# Side chains at the interface of a nanobody and a Rothia DUF4926 protein

Our target was a DUF4926 domain-containing protein from Rothia.

Target sequence: MQYSLLEVVQLQQDFPNLSLFRGSTGTIVDTYMDPHEAYEVEFCDDRGVTIALLTLRPEQLRSISNL

Starting nanobody, numbered sequentially like the target: QVQLVETGGGLVQPGGSLRLSCTASGFSISDYYMRWVRQAPGKGLEWLSGIYRRSGIATYADSVKGRFTISRDNAKNTLYLQMNSLQPDDTAVYFCAAMETIDPDDPGDQEIKYYWGQGTQVTVSS

Co-folded model of the target and the binder:
Amino acid sequence: MQYSLLEVVQLQQDFPNLSLFRGSTGTIVDTYMDPHEAYEVEFCDDRGVTIALLTLRPEQLRSISNL
Amino acid sequence: QVQLVETGGGLVQPGGSLRLSCTASGFSISDYYMRWVRQAPGKGLEWLSGIYRRSGIATYADSVKGRFTISRDNAKNTLYLQMNSLQPDDTAVYFCAAMETIDPDDPGDQEIKYYWGQGTQVTVSS
Repeated sequence: MQYSLLEVVQLQQDFPNLSLFRGSTGTIVDTYMDPHEAYEVEFCDDRGVTIALLTLRPEQLRSISNL
Repeated sequence: QVQLVETGGGLVQPGGSLRLSCTASGFSISDYYMRWVRQAPGKGLEWLSGIYRRSGIATYADSVKGRFTISRDNAKNTLYLQMNSLQPDDTAVYFCAAMETIDPDDPGDQEIKYYWGQGTQVTVSS
């Protein structure tokens, strides 16, 4: 598993129809291995209210970078 | 066809407890992000708690943390909210809600869909 449950990650691509864009942060709330490695990712507004849940492949995500 | 029905609301004294139920039909709650939201008189919607579909991890708003507990019984297709230490400012209509998970690789799955119940009234009065 490339990402862990409750890990904060960033989108690597845009989803304009959902008003989500590259760099938007989300939280891993479920993980999948079958049929393929995938993640359920929660995106919240600035109040912490869930605005979307997406099933995403690992290549659609990246870790939060440190300097 | 898809329906959420809340029950268990009513009148309770300050300090009392209530358990709300939300029974789903037309879908399995184990496939959805399930949540409780309330609307007090003259106020907007306030998210209270949610439970993730696979992990079953529960989250809570600070205003209810430690007093309210979300749970579910997937076999009965029912979501619960146990409310303890109720106070007059907990008076509201309480809604159960379900949110679909979007698979962006599915061209037919490009819109966020929500399902809401009709709500159940909770009144905490002296």

All structures and outcomes were computed rather than measured, with each effect drawn from a comparison of predicted interfaces.

## 1. D103T

D103T was predicted to be about neutral for binding. Asp103, in the binder's CDR3 loop, only grazed target Thr55, and threonine did the same, so the charge here probably mattered little. The starting nanobody remained the parent sequence, the best design so far and the basis for the next.

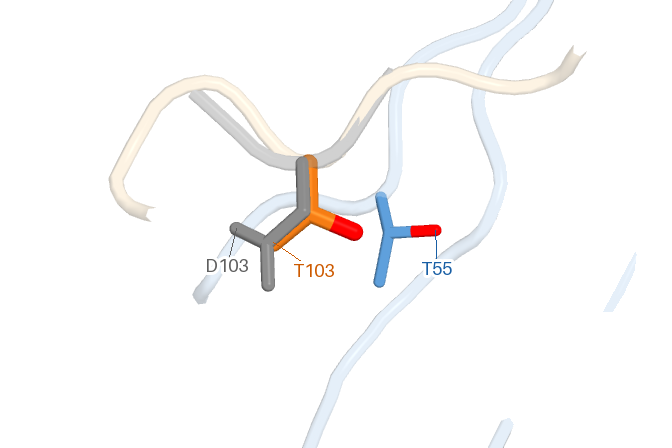
D103T beside target Thr55, with the old side chain in gray, the new one in orange and the target in blue. Dashes in these pictures mark polar contacts in a single prediction; the text counts only contacts that most of the models share.

## 2. R53K/I102Y/P104I

In simulations of the complex, R53K/I102Y/P104I was predicted to bind far less favorably than the parent sequence. Consider what had been there. Binder Arg53, in CDR2, formed a salt bridge with target Glu40. In CDR3, Ile102 paired its backbone with target Leu53 and Thr55, while Pro104 rested on target Phe15, Leu54 and Leu56. The variant could not be placed reliably, so we cannot say which contacts suffered.

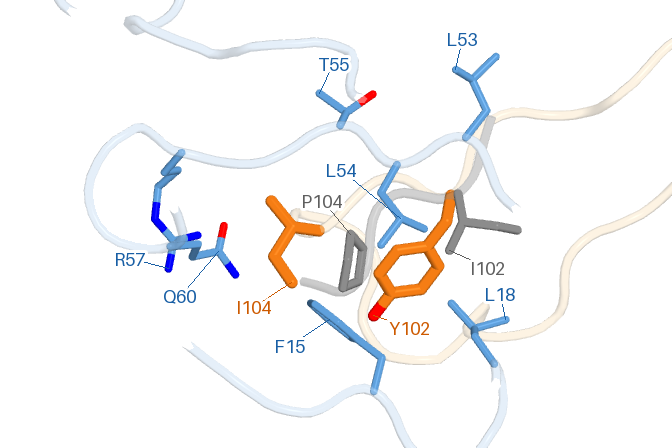
P104I and I102Y near target Phe15, Leu18, Leu53, Leu54 and Thr55.

## 3. Y52E/I102A

Y52E/I102A, the predictions suggested, might well bind far less tightly than the parent sequence. Binder Tyr52, in CDR2, had lain against target Val29 and hydrogen-bonded to target Glu42. A glutamate could repel that acid, and binder Ala102 would offer target Leu54 less surface than isoleucine. Without a trustworthy structure for the variant, both ideas stayed conjectures.

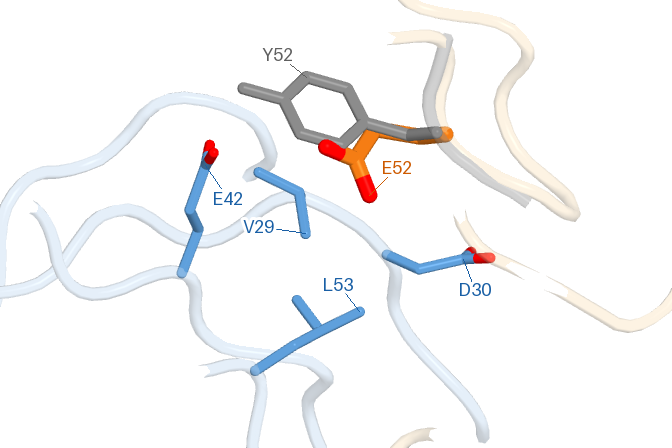
Y52E among target Val29, Asp30, Glu42 and Leu53.

## 4. T101L

The predicted consequence of T101L was weakened binding. Thr101, in CDR3, had nestled against target Glu40, Leu53 and Leu54, with a hydrogen bond to the glutamate. Leucine kept those neighbors but lost the bond, and binder Ile57 and Ile112 lost some packing. Either the missing hydroxyl or the added bulk could have been responsible.

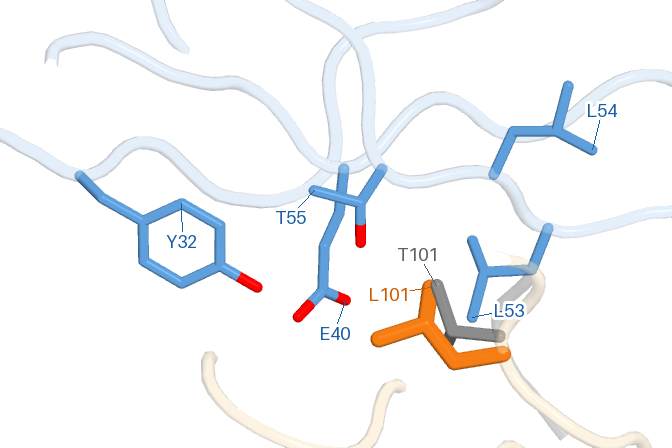
T101L with target Tyr32, Glu40, Leu53, Leu54 and Thr55.

## 5. S55N/M99L/I112V

Predicted affinity for S55N/M99L/I112V stayed about the same, and the parent sequence was retained. In CDR2, Asn55 kept serine's hydrogen bond to the backbone of target Val29, though not the bond to target Asp30. In CDR3, Met99 had covered target Thr50 through Leu53, and Ile112 had leaned on target Leu18 and Ala52. Their replacements only skimmed that surface, and the contacts did not explain why this cost so little.

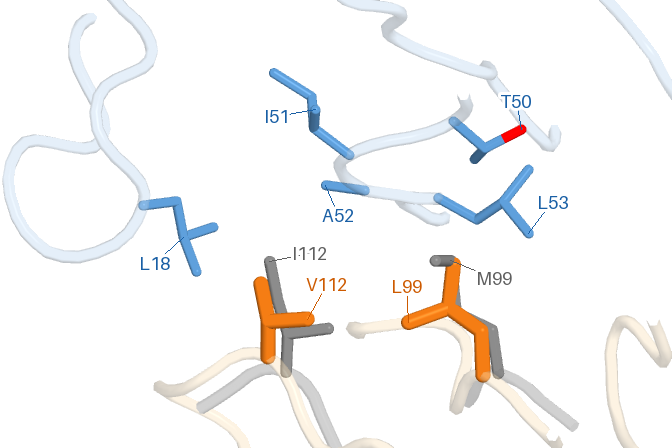
M99L and I112V with target Leu18 and Thr50 through Leu53.

## 6. R54Q/S55R

R54Q/S55R was a predicted loss for binding. Binder Gln54 still lay against target Asp30 and Tyr32, and binder Arg55 gained a salt bridge to that aspartate. However, the hydrogen bonds from these positions to target Val29 and Asp30 disappeared. A new charge pair apparently could not replace the close fit of this CDR2 turn.

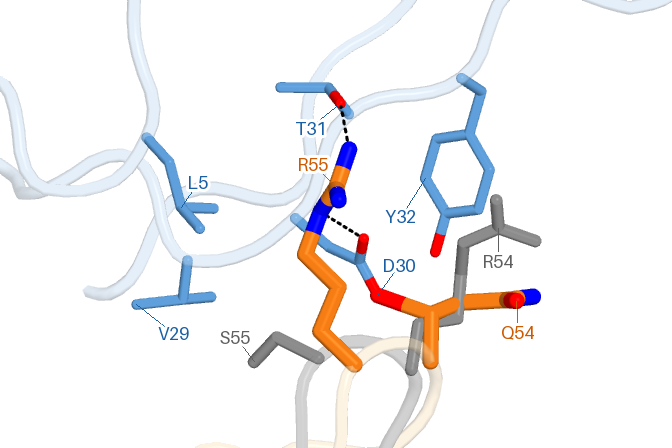
S55R and R54Q near target Leu5, Val29, Asp30 and Tyr32.

## 7. R35P/R54Y/I102F

In the modelled complex, R35P/R54Y/I102F bound less favorably than the parent sequence. Binder Tyr54 and Phe102 preserved the old contacts, and the latter also reached target Leu18. Proline, though, removed the hydrogen bond from CDR1 Arg35 to the backbone of target Thr50, and binder Pro104 came off target Leu54. Proline may also have strained the binder's backbone, but its effect was not isolated.

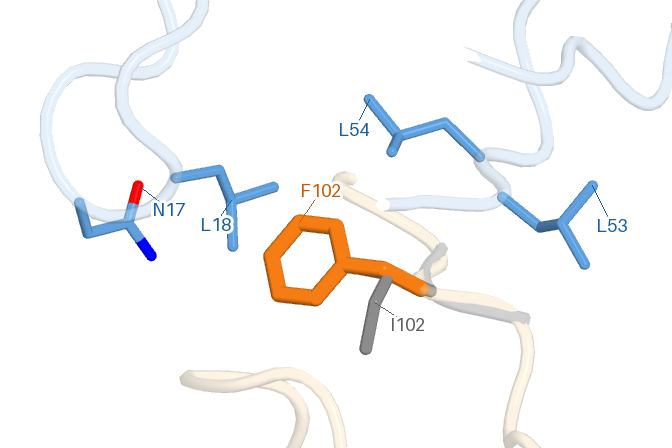
I102F beside target Asn17, Leu18, Leu53 and Leu54.

## 8. S55N/T101V

By prediction, S55N/T101V might well bind more tightly than the parent sequence, and both substitutions were carried forward. Binder Val101 gave up the hydrogen bond to target Glu40 but stayed against that residue and target Leu53 and Leu54. Binder Asn55 held on to target Val29, while CDR2 traded its backbone bonds to target Asp30 for a salt bridge from Arg54.

Notice that leucine had lost the same Glu40 bond and fared worse. Valine has nearly threonine's shape, which suggests that fit mattered more than the hydroxyl, although the credit here belongs to the pair.

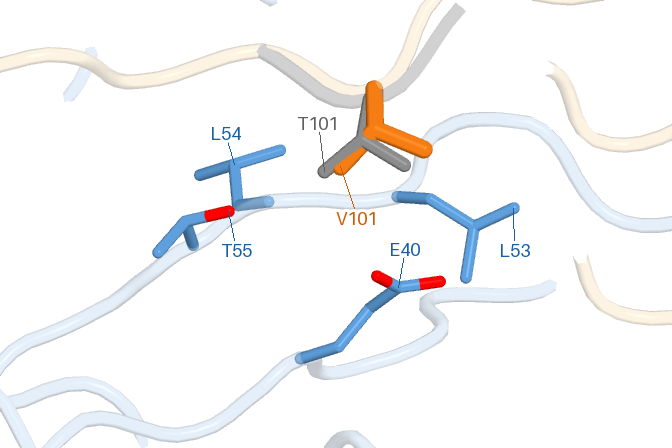
T101V with target Glu40, Leu53, Leu54 and Thr55.

## 9. Y33V/I57L/D105T

The computed consequence of Y33V/I57L/D105T was greatly weakened binding. Shrinking CDR1 Tyr33 kept its contact with target Leu53 but lost target Thr50, and replacing CDR3 Asp105 removed a salt bridge to target Arg57. Binder position 57 hardly met the target in either form. The lost ring and lost charge were therefore the likelier causes.

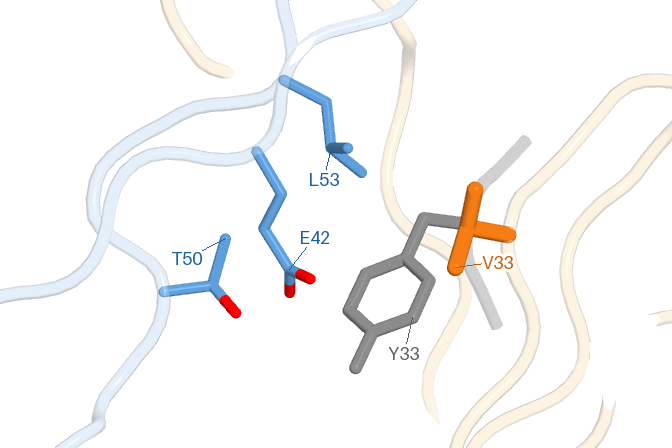
Y33V near target Glu42, Thr50 and Leu53.

## 10. M99L/I102V/I112V

Predicted affinity for M99L/I102V/I112V fell sharply. Binder Val102 kept the backbone pairing and added target Leu18. But binder Leu99 left target Ile51 and Ala52 for Leu53, and binder Val112 no longer reached target Leu18. Each change looked conservative, yet together they may have loosened CDR3's hold on this hydrophobic patch.

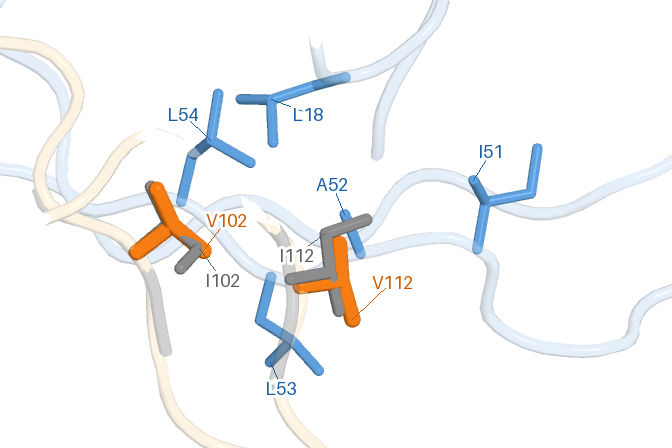
I102V and I112V with target Leu18 and Ile51 through Leu54.

## 11. M99L/G108A/I112V

M99L/G108A/I112V was a large predicted loss for binding. Binder position 108 made no lasting contact before or after. Binder Leu99 shifted as in the previous design, Val112 merely brushed the target, and Tyr33, Arg53 and Ile102 each lost a packing partner. The shared M99L/I112V pair was a natural suspect, but design 5 had tolerated it, so any cost seemed to depend on the surrounding sequence.

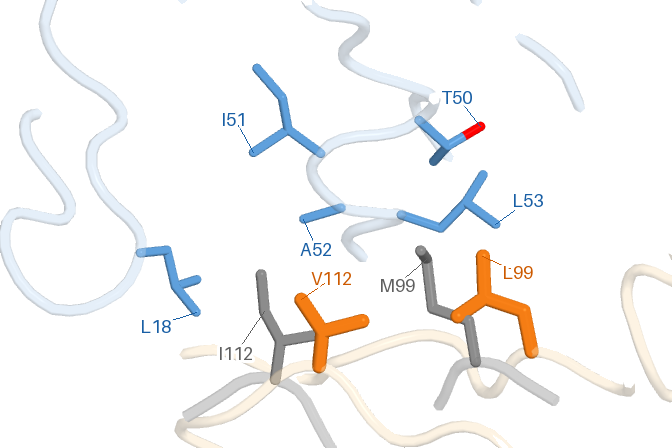
M99L and I112V beside target Leu18 and Thr50 through Leu53.

## 12. R54H

In simulations, R54H was predicted to bind about as favorably as the parent sequence, which stayed in place. Binder Arg54 had touched target Tyr32 and formed a salt bridge with target Asp30. Histidine let go of the aspartate but lay against the tyrosine and hydrogen-bonded to it, plausibly an even exchange.

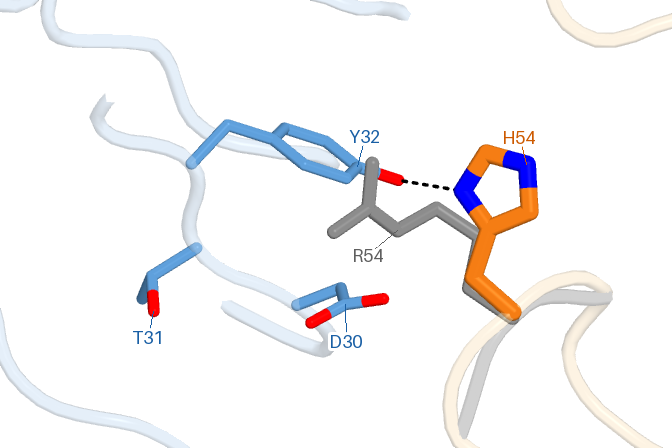
R54H with target Asp30, Thr31 and Tyr32.

## 13. I102V

Taken alone, I102V was expected to bind about as tightly as the parent sequence, and it was not adopted. Binder Val102 retained both the packing against target Leu54 and the backbone bonds to target Leu53 and Thr55. Valine and isoleucine both branch near the backbone and suit extended strands, which may explain the tolerance.

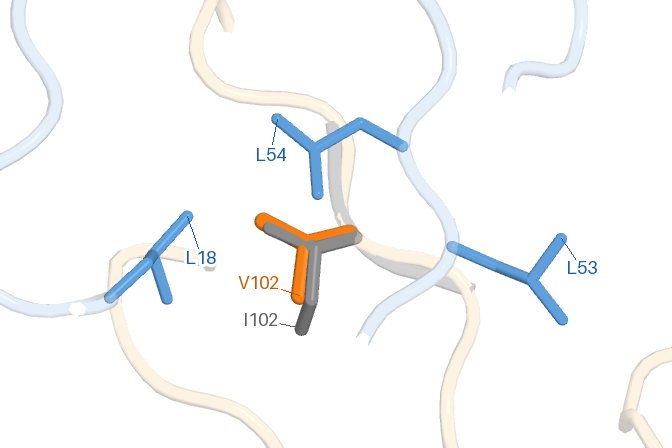
I102V near target Leu18, Leu53 and Leu54.

## 14. R54H/I102V/Y114E

The predicted consequence of R54H/I102V/Y114E was strengthened binding, making this the new parent sequence. Binder His54 again engaged target Tyr32, and binder Val102 now reached target Leu18. In CDR3, Tyr114 had hydrogen-bonded to the backbone of target Ile51, whereas glutamate found no stable partner. Since the first two substitutions were neutral separately, the gain presumably came from Y114E or from the combination. The contacts did not settle which.

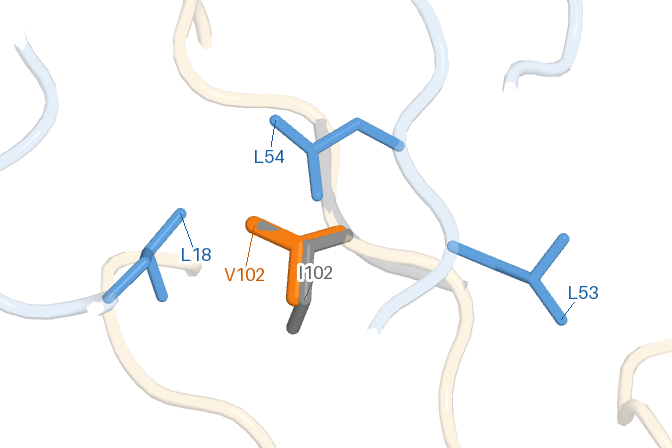
I102V with target Leu18, Leu53 and Leu54.

## 15. V101A

Predicted affinity for V101A dropped steeply. Binder Ala101 touched target Leu53 but fell short of target Glu40 and Leu54, and binder Arg53 lost its packing against that glutamate. Now put the variants together: alanine was probably too small and leucine too large or wrongly shaped, while threonine and valine filled the space.

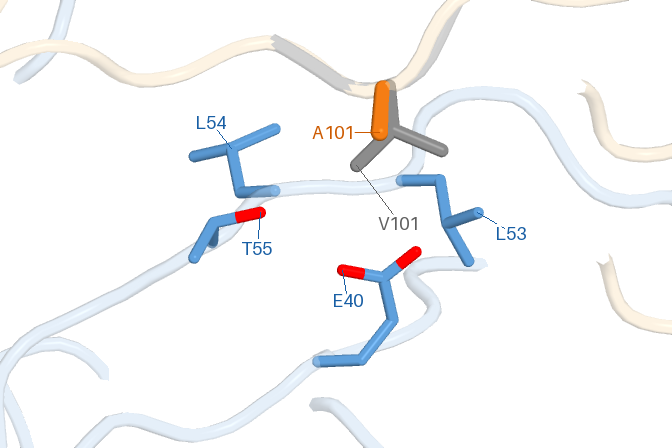
V101A among target Glu40, Leu53, Leu54 and Thr55.

## 16. M99L

M99L was computed to be roughly binding-neutral, so methionine stayed. Binder Met99 had spanned target Thr50, Ile51 and Ala52, while leucine kept only the alanine. This tolerance shifted suspicion for designs 10 and 11 toward I112V or its combinations, although the parent sequence had since changed.

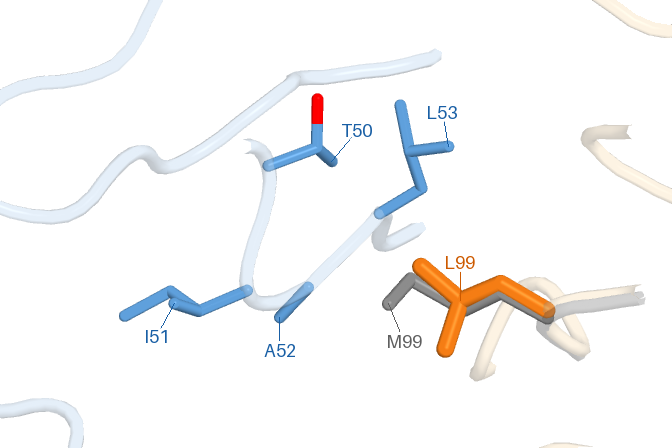
M99L beside target Thr50, Ile51, Ala52 and Leu53.

## 17. E100S

In the simulated complex, E100S was predicted to bind more favorably than the parent sequence, which it then replaced. This CDR3 position only grazed target Leu53 before and after, so look elsewhere. Binder Tyr52 gained packing against target Leu53, and the backbones of binder Asn55 and Gln110 bonded to target Asp30 and Asn17, respectively. Meanwhile, CDR1 lost its hydrogen bonds to target Thr50, and binder Trp47 left target Val49. Perhaps serine let the loop settle differently, or shedding a negative charge suited this acidic target.

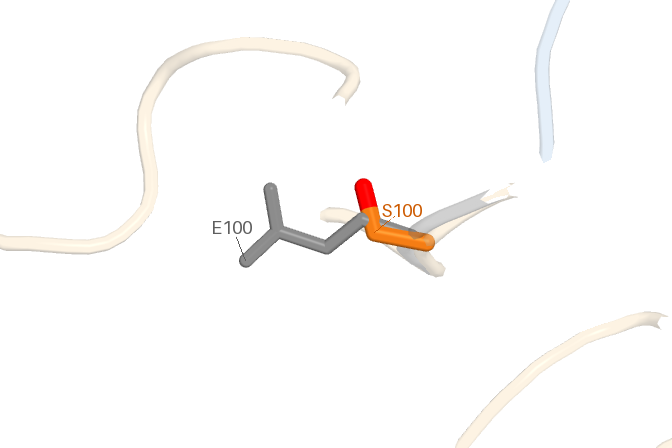
E100S, with no target residue near enough to be drawn.

## 18. H54I/P104V

H54I/P104V, as modelled, might well bind less tightly than the parent sequence. Binder Val104 kept proline's hydrophobic neighbors and added a backbone bond to target Thr55. Binder Ile54 still touched target Tyr32 but could not hydrogen-bond to it, and binder Tyr52 slipped off target Leu53. Losing histidine's polarity or proline's rigidity could each have contributed.

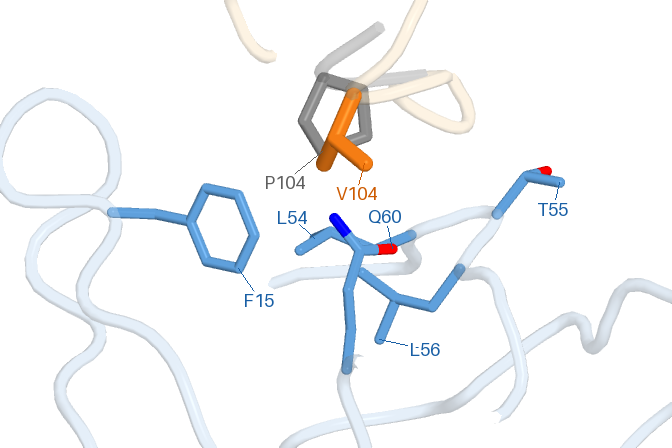
P104V with target Phe15, Leu54, Thr55, Leu56 and Gln60.

## 19. R53Y/V102Y/I112V

The predicted consequence of R53Y/V102Y/I112V was much weaker binding. Replacing binder Arg53 removed its salt bridge to target Glu40 and its hydrogen bond to target Thr55. Binder Val112 scarcely reached target Leu18 and Ala52. Binder Tyr102 kept the backbone pairing and added target Phe15, but binder Pro104 lost target Leu54, as it had in design 7. That recurrence suggested crowding by the ring, though no single substitution could be blamed.

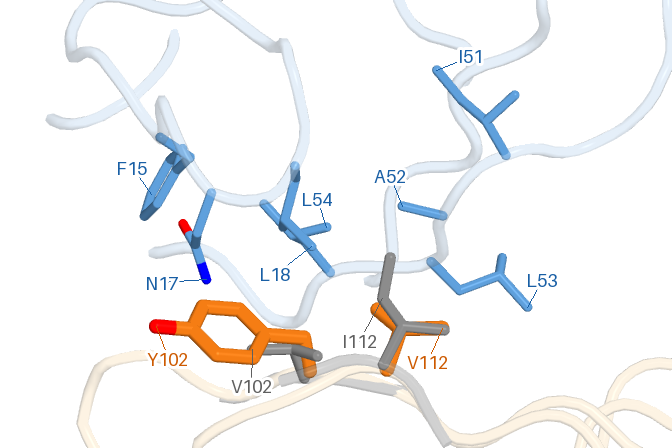
V102Y and I112V near target Phe15, Leu18, Ala52, Leu53 and Leu54.

## What this target wants from a binder

The best design overall was design 17, carrying R54H/S55N/E100S/T101V/I102V/Y114E. It was predicted to bind far better than the start, with a confidently modelled interface.

Final sequence: QVQLVETGGGLVQPGGSLRLSCTASGFSISDYYMRWVRQAPGKGLEWLSGIYRHNGIATYADSVKGRFTISRDNAKNTLYLQMNSLQPDDTAVYFCAAMSVVDPDDPGDQEIKEYWGQGTQVTVSS

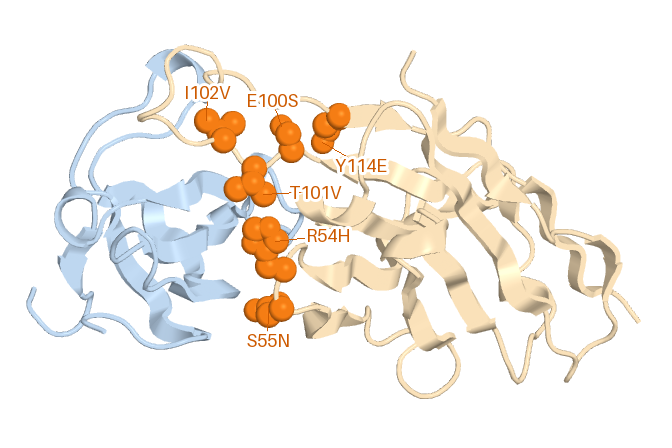
The whole final complex, with the target pale blue, the binder pale orange and side chains that differ from the start as orange spheres.

So what should you take away? The predictions favored a CDR3 that paired its backbone with target Leu53 and Thr55 and covered the nearby hydrophobic surface with well-fitted side chains. On the binder, that meant valine at 101, valine or isoleucine at 102, methionine or sometimes leucine at 99, proline at 104 and isoleucine at 112. Serine was preferred to glutamate at 100, despite hardly meeting the target.

Around that core, the favored designs matched binder Arg53 to target Glu40 and binder Asp105 to target Arg57. They kept binder Tyr33 against target Thr50 and binder Tyr52 against target Val29 and Glu42. Histidine or arginine served at binder position 54, with a small hydrogen-bonding residue at 55.

The clearest thing to avoid was shrinking or enlarging binder residue 101. More tentatively, since these changes came in groups, the predictions disfavored aromatic rings at binder position 102, a shorter side chain at 112, proline at 35, arginine at 55, and the loss of those tyrosines or of the salt bridges from 53 and 105.